Design review of a minibinder against a Culicinae CRAL/TRIO N-terminal domain-containing protein

The surface covered by the binder consisted of an exposed strand, a largely hydrophobic stretch of loop and helix that followed it, and neighbouring helices bearing several charged side chains. It belonged to a CRAL/TRIO N-terminal domain-containing protein from Culicinae mosquitoes, and the binder was 64 residues long. All structures and binding effects described here were predicted by computation, and none was measured in a laboratory.

Target sequence: MKQSYVCCLSEPCYEHAEKYLGETSIARSEGLAALVQWMEEEQPSLRMHKDIRYLVYFLRTTKYDVDKAKQKIVKYCKIRSTRIEWFQNRDPYLPEIQELLDIGVFLPLKEKDICNRQVVIIRTAAHNPKYHAQDNVFKVDKMILDLLLYLDETISIYGIVAVFDMKNVTLNHALQLPPSLVKR

Starting binder sequence: MDDDDDEDTRKRAIRAMLKLAKRGDNLIIPKDGLDEDDVEVTTADDLSDDEAAALAEFFGLFLM

Predicted complex (target, then binder):
């Protein structure tokens, strides 16, 4: 038996992945083998779960360009280890997280759009910059996004539509933008 | 290496956000798949290409 990704996607979803992402069973098996070998031989210190679904995810985000997938994996691991204000202590029961969840800063919709993409509404002015740290807003946003991607594999295939509601955004909201989200 | 370019991009994004807020417009980022390179921004007509690109960079990267 070959060690490989077990596809649980509907046939239309799988056909979409082939047409637009280049995902064939051969491309997937070769891409996964290349990533696993690269992580074991060249990046043994990467702190990342080697779940095959995560690796398929990175291949999908780069349309099976393996070199780009490697670069994304390194960037992903670097951000998650350095931006601890967004990726550590992600407890949904902390009071500051609960307040932002109650406010509804990041709202995934139940219905997909006509292209089967996940729609998310980011209510940019919903929090008050005087009382809510932007790092906690980003933490909540990333917590919800990570959960969506975990629960619904089709999102990695069809995509997302992010609607940033800018109504009532003030200078104080805009000034909360960090100097850089990702450093090269 | 990217200090001044990041701050210039940030300033551009801030200006674009405030333009959208004044008009009551949304920033819409459709991503077919999750590839950040395919980010397309749908905004009001008075945003320059550089302003739309700055918004896409800050808010598109946030989605990944």
């Amino acid at each position: 038996m070959k060690q490989s990704y077990v596809c649980c996607l509907s046939e239309p979803c799988y056909e979409h992945a082939e047409k637009y992402l280049g995902e064939t069973s051969i491309a997937r098996s070769e891409g996964l083998a290349a990533l696993v070998q690269w992580m074991e031989e060249e990046q043994p210190s990467l702190r990342m779960h080697k779940d095959i679904r995560y690796l398929v995810y990175f291949l999908r985000t780069t349309k099976y360009d393996v070199d780009k997938a490697k670069q994304k994996i390194v960037k992903y691991c670097k951000i998650r280890s350095t931006r601890i204000e967004w990726f550590q202590n992600r407890d949904p029961y902390l009071p500051e997280i609960q307040e932002l969840l109650d406010i509804g800063v990041f709202l995934p919709l139940k219905e997909k759009d006509i292209c089967n993409r996940q729609v998310v509404i980011i209510r940019t002015a919903a929090h008050n910059p005087k009382y809510h740290a932007q790092d906690n807003v980003f933490k909540v946003d990333k917590m919800i996004l990570d959960l969506l991607l975990y629960l619904d594999e089709t999102i990695s295939i069809y995509g997302i539509v992010a609607v940033f509601d800018m109504k009532n955004v003030t200078l104080n909201h805009a000034l909360q933008l960090p100097p850089s989200l990702v450093k090269r | 290496m990217d200090d001044d370019d990041d701050e210039d991009t940030r300033k551009r994004a801030i200006r674009a956000m405030l333009k959208l807020a004044k008009r009551g417009d949304n920033l819409i980022i459709p991503k077919d798949g999750l590839d950040e390179d395919d980010v397309e921004v749908t905004t009001a007509d008075d945003l320059s290409d550089d302003e739309a690109a700055a918004l896409a960079e800050f808010f598109g990267l946030f989605l990944m």

In the starting model, the binder's strand paired through its backbone with target I160, A162 and F164. Its first helix lay across the target from M166 to S180, its second helix reached target F138, K142 and L181, and an acidic loop met target lysines. Each mutant was made from the best design so far and compared with it, and every change was in the binder.

Changing A to Y at position 21 and F to V at position 59 was predicted to be severely damaging. In the first helix, A21 had rested against target V169, while F59 in the second helix had touched target F164 and M166. The mutant could not be placed reliably on the target. Tyrosine may have crowded a tight spot, or the short, branched valine may have suited its helix poorly, but the two effects could not be separated.

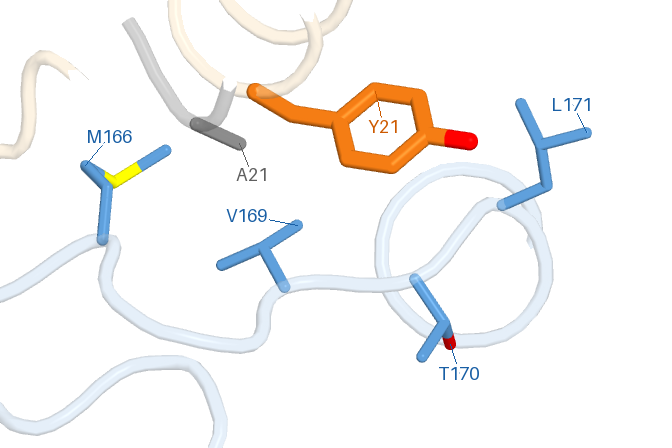
A to Y at binder position 21 is shown near target M166, V169, T170 and L171, with the old side chain gray, the new one orange and target residues blue. Each close-up shows one of several predicted models, with close polar atoms joined by dashes; the text counts only contacts that most of the models share.

With R to F at position 10, the design ranked far worse. From the first helix, the arginine had made hydrogen bonds to the backbone of target L175 and L177. A phenyl ring cannot donate such bonds, and no dependable bound arrangement emerged, which suggested that this polar contact helped to anchor the helix.

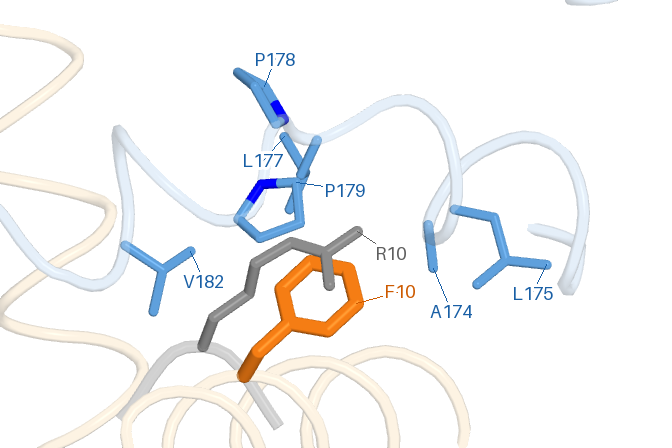
R to F at binder position 10 is shown with target A174, L175, L177, P178, P179 and V182.

The combination of N to S at position 26 and G to N at position 33 was favored by the calculation. N26, in the strand, had lain against target V163, which serine only grazed. G33, in the loop, had brushed target S156 to G159, and asparagine made no consistent contact. Binder L61 newly reached target V182, but the contacts did not really explain the gain. Both changes were carried forward.

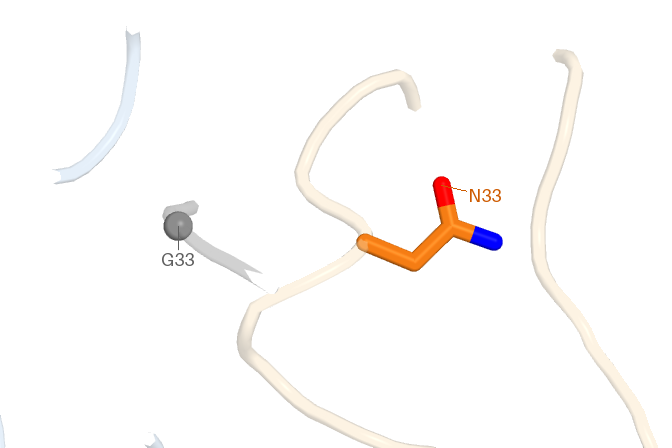
G to N at binder position 33 is shown with the old binder laid onto the new pose and no target residue near enough to draw.

For M to L at position 17, the predicted effect was strongly negative. The methionine had extended from the first helix to target M166, A174 and L177, whereas the leucine mutant had no trustworthy position on the target. Both residues are hydrophobic, so shape was the likely problem: a slender, flexible chain can thread between neighbours that a shorter, forked one may collide with.

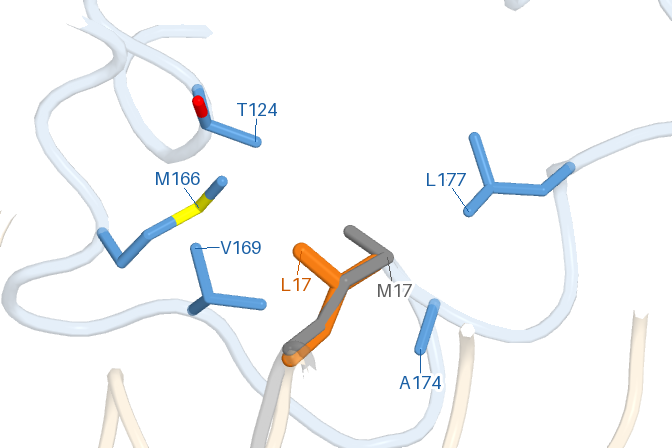
M to L at binder position 17 is shown among target T124, M166, V169, A174 and L177.

A mutant with L to F at position 18 and L to A at position 27 ranked worse. On the first helix, phenylalanine kept the leucine's contacts with target T170, L171 and A174 and added V169, while binder A21 shifted from V169 to target M166. In the strand, alanine preserved the backbone hydrogen bond to target F164 but gave up side-chain packing against F164 and M166. That loss was a plausible cause, although the ring could also have disturbed the helix's fit.

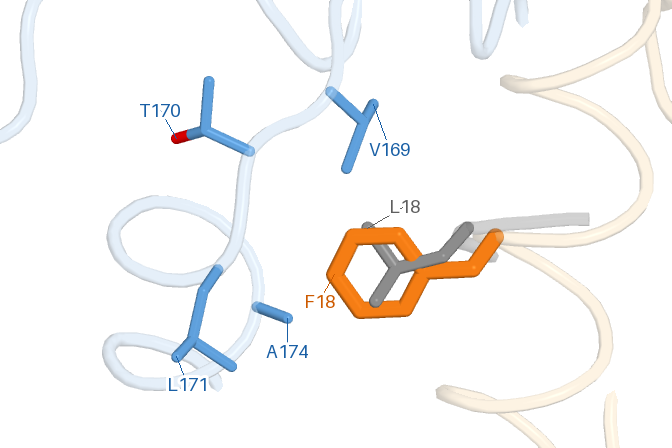
L to F at binder position 18 is shown beside target V169, T170, L171 and A174.

The calculation strongly disfavored I to Q at position 28 together with F to D at position 62. I28 had covered target V163 from the strand. F62, in the second helix, had nestled against target F138, D141 and F164, with a backbone hydrogen bond to K142. No reliable complex was predicted for the mutant. Aspartate would have put a negative charge beside D141 and among aromatic rings, a likely penalty, though glutamine may have contributed.

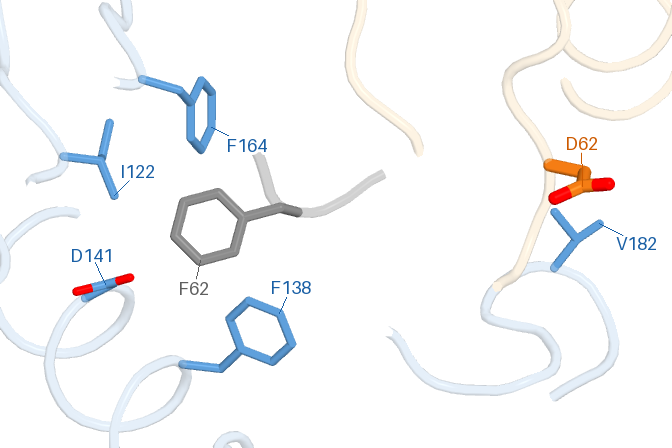
F to D at binder position 62 is shown near target I122, F138, D141, F164 and V182, with the mutant laid onto the earlier design's pose.

Changing P to K at position 30 was predicted to be advantageous. The proline had made only glancing contact with target R117, I160 and V161. Lysine settled against V161, although its positive charge lay close to that of R117. Binder L34 gained contacts with target I155 and S156, and binder E36 lost its salt bridge to target K75. Proline restricts the backbone and lacks an amide hydrogen, so its removal probably suited the strand. The lysine was kept.

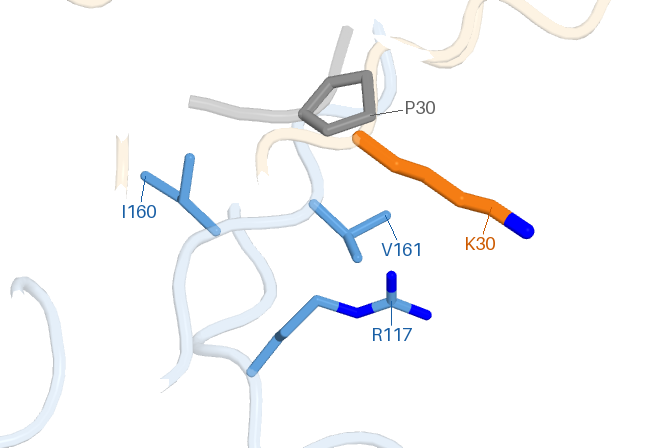
P to K at binder position 30 is shown with target R117, I160 and V161.

The predicted effect was positive for I to L at position 29, K to M at position 31 and L to M at position 34. Both strand positions kept their backbone bonds and packing, 29 with target A162 and F164, and 31 with target I160. In the loop, M34 retained target I155 and I160 but exchanged S156 and G159 for Y57 and L149, a more hydrophobic setting that suited methionine. Binder N33 gained a hydrogen bond to the backbone of target R60. Binder E36 and D37 formed salt bridges with target K72, while binder D38 lost its bridge to target K63. No single change could be credited, and all three were carried forward.

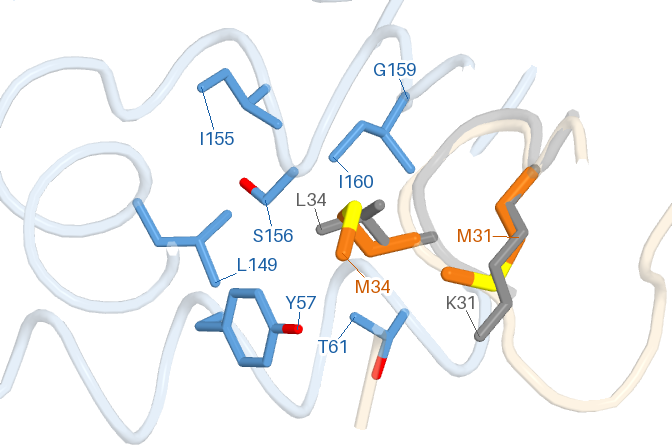
L to M at binder position 34 and K to M at position 31 are shown with target Y57, T61, L149, I155, S156, G159 and I160.

With F to L at position 59, the design ranked better. Phenylalanine had touched target F164, M166 and L177, whereas leucine touched only F164. Binder M17 gained target V169, and binder L27 stopped packing against F164. The shorter contact list did not account for the improvement, but leucine favors helices and may have let its neighbours settle more comfortably. This mutant became the best design so far.

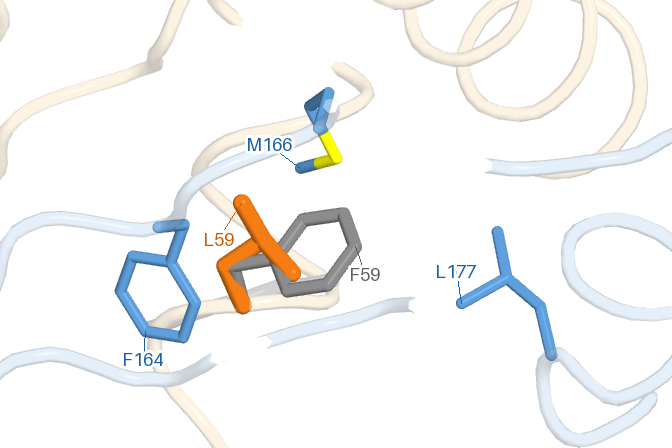
F to L at binder position 59 is shown beside target F164, M166 and L177.

Changing D to Y at position 6 was predicted to be tolerated, leaving the ranking about the same. Near the start of the first helix, aspartate had touched target S180. Tyrosine kept that contact, lay against target P179 and made a hydrogen bond to the backbone of target P178. Extra contact at this edge apparently added little, and D6 stayed.

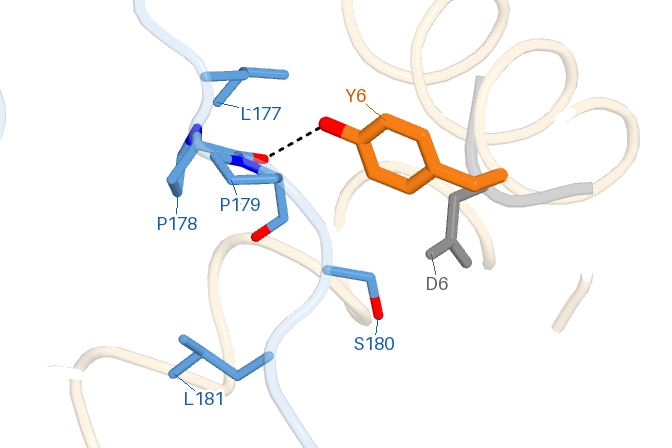
D to Y at binder position 6 is shown with target L177, P178, P179, S180 and L181.

On its own, L to A at position 27 was disfavored by the calculation. Both residues made the strand's backbone bond to target F164, and the leucine by now had no steady side-chain contact with the target. Elsewhere, binder M17 lost target V169, binder L18 gained target T170, and binder F58 moved from target P178 to S180. These shifts suggested that leucine supported the packing of the helices, and its loss may also have hurt the earlier double mutant.

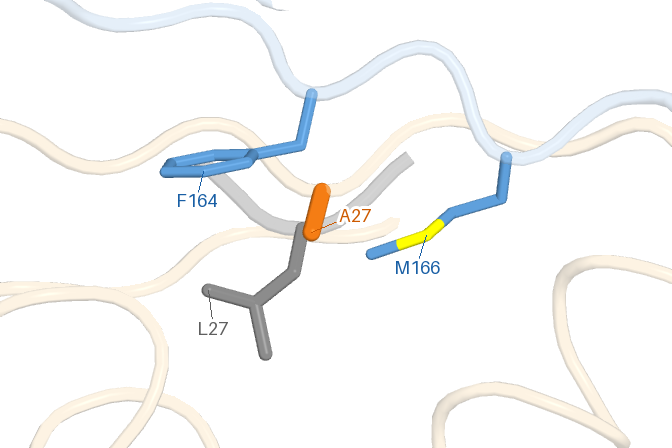
L to A at binder position 27 is shown near target F164 and M166.

The predicted effect was neutral for D to Q at position 25, I to T at position 28 and F to V at position 58. The loop's backbone bond from position 25 to target M166 survived, as might be expected of a main-chain contact. Threonine only skimmed target V163, where isoleucine had packed, and valine in the second helix kept target L177 and P178 but lost L181. New contacts may have compensated: binder M17 reached target T124, binder K30 leaned on target R117, and binder E57 made a hydrogen bond to target S180. None of the changes was kept.

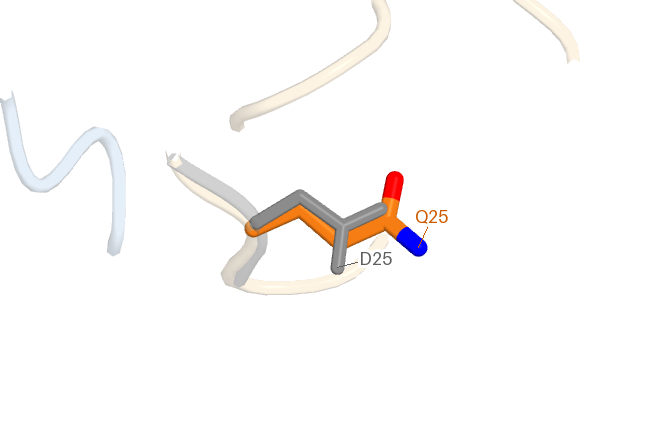
D to Q at binder position 25 is shown with no target residue close enough to draw.

A mutant carrying L to I at position 18, K to A at position 30 and F to M at position 62 ranked about level. Isoleucine held target L171 but lost A174, and binder D6 left target S180. Alanine removed the like charge near target R117 along with most of the contact with V161, which fitted the idea that losing proline had mattered more than gaining lysine. Methionine kept all of F62's contacts and added target I122, suggesting that this site accepted a large hydrophobic side chain without a ring. The set was not carried forward.

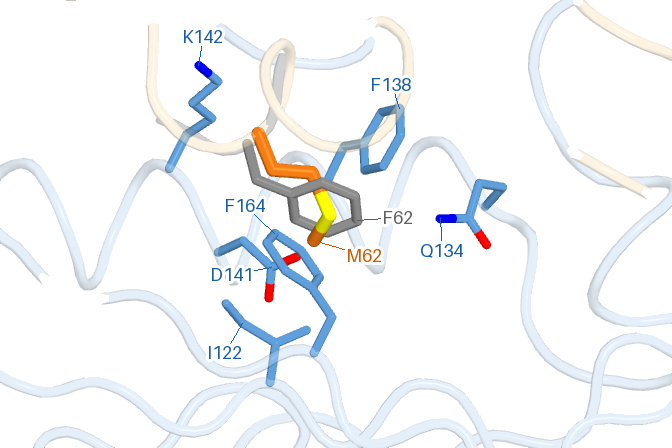
F to M at binder position 62 is shown among target I122, Q134, F138, D141, K142 and F164.

Changing A to V at position 21 was predicted to be damaging. Valine added target M166 to the alanine's contact with V169, but binder D25 lost its backbone bond to M166. New contacts from binder L61, F62 and M64 to target P178, I122 and W86, respectively, did not make up for the change. As may have happened with tyrosine, extra bulk probably interfered with a close approach, and valine also suits helices less well than alanine.

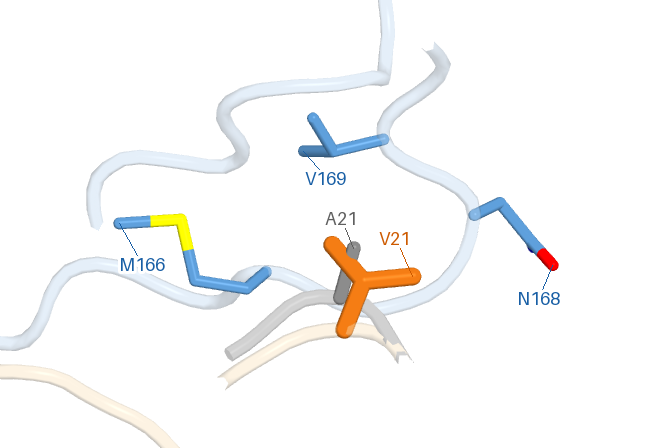
A to V at binder position 21 is shown with target M166, N168 and V169.

The calculation was indifferent to L to M at position 61 combined with M to T at position 64. In the second helix, M61 added contacts with target W86, P178 and L181, while the terminal threonine lost the methionine's contact with target K75, and binder D6 left target S180. Both changed positions kept their backbone hydrogen bonds to target K142. Gains and losses may have cancelled, and neither change was adopted.

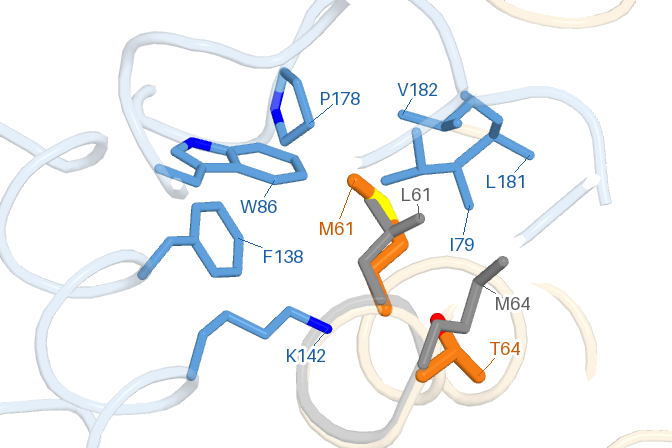
L to M at binder position 61 and M to T at position 64 are shown with target I79, W86, F138, K142, P178, L181 and V182.

For D to E at position 3, the ranking was essentially unchanged. Neither side chain made a lasting contact with the target from the tip of the first helix, and the charge was conserved, so D3 remained.

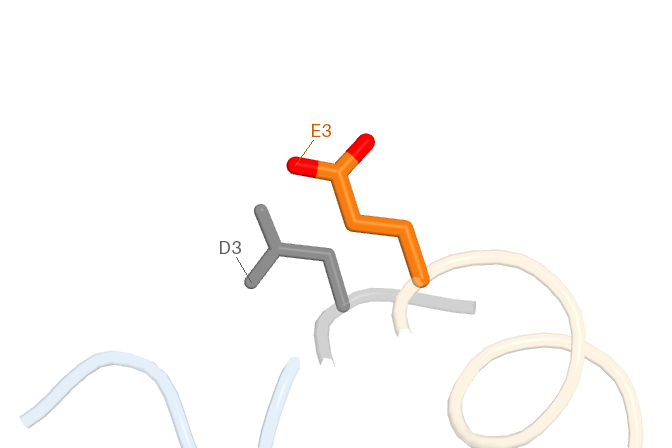
D to E at binder position 3 is shown with no target residue within drawing range.

The best design overall was the one reached with F to L at position 59, which also carried S26, L29, K30, M31, N33 and M34. It ranked far better than the start, and its interface was predicted with confidence.

Final binder sequence: MDDDDDEDTRKRAIRAMLKLAKRGDSLILKMDNMDEDDVEVTTADDLSDDEAAALAEFLGLFLM

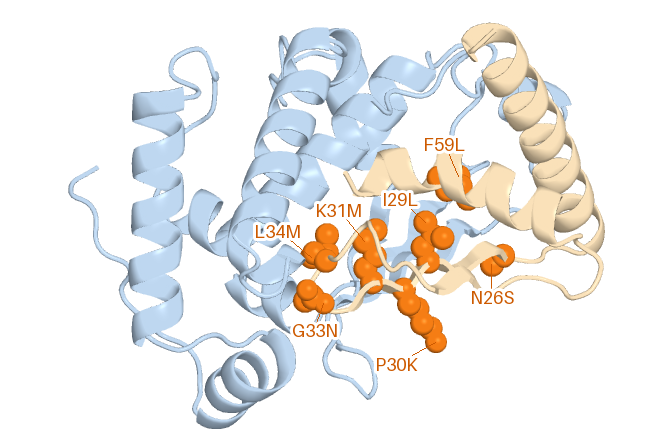
The whole final complex is shown with the target pale blue, the binder pale orange and the side chains that differ from the start as orange spheres.

Taken together, the predictions favored a binder strand paired with target I160, A162 and F164, with leucine at binder position 27 and no proline at 30. On the first helix they favored R10 for hydrogen bonding to the backbone of target L175 and L177, flexible M17 for the patch around target M166 and A174, and small A21 against target V169. The second helix did best with L59 against target F164, a large hydrophobic residue at 62 beside target F138, and backbone bonds to target K142. Hydrophobic M31 and M34 near target I160, and acidic E36 and D37 facing target K72, belonged to the favored design but were not tested individually, while binder positions 3 and 6 appeared permissive. The calculations argued against phenylalanine at binder position 10, leucine at 17, added bulk at 21, alanine at 27 and probably a negative charge at 62, and they often gave no reward for simply adding contacts.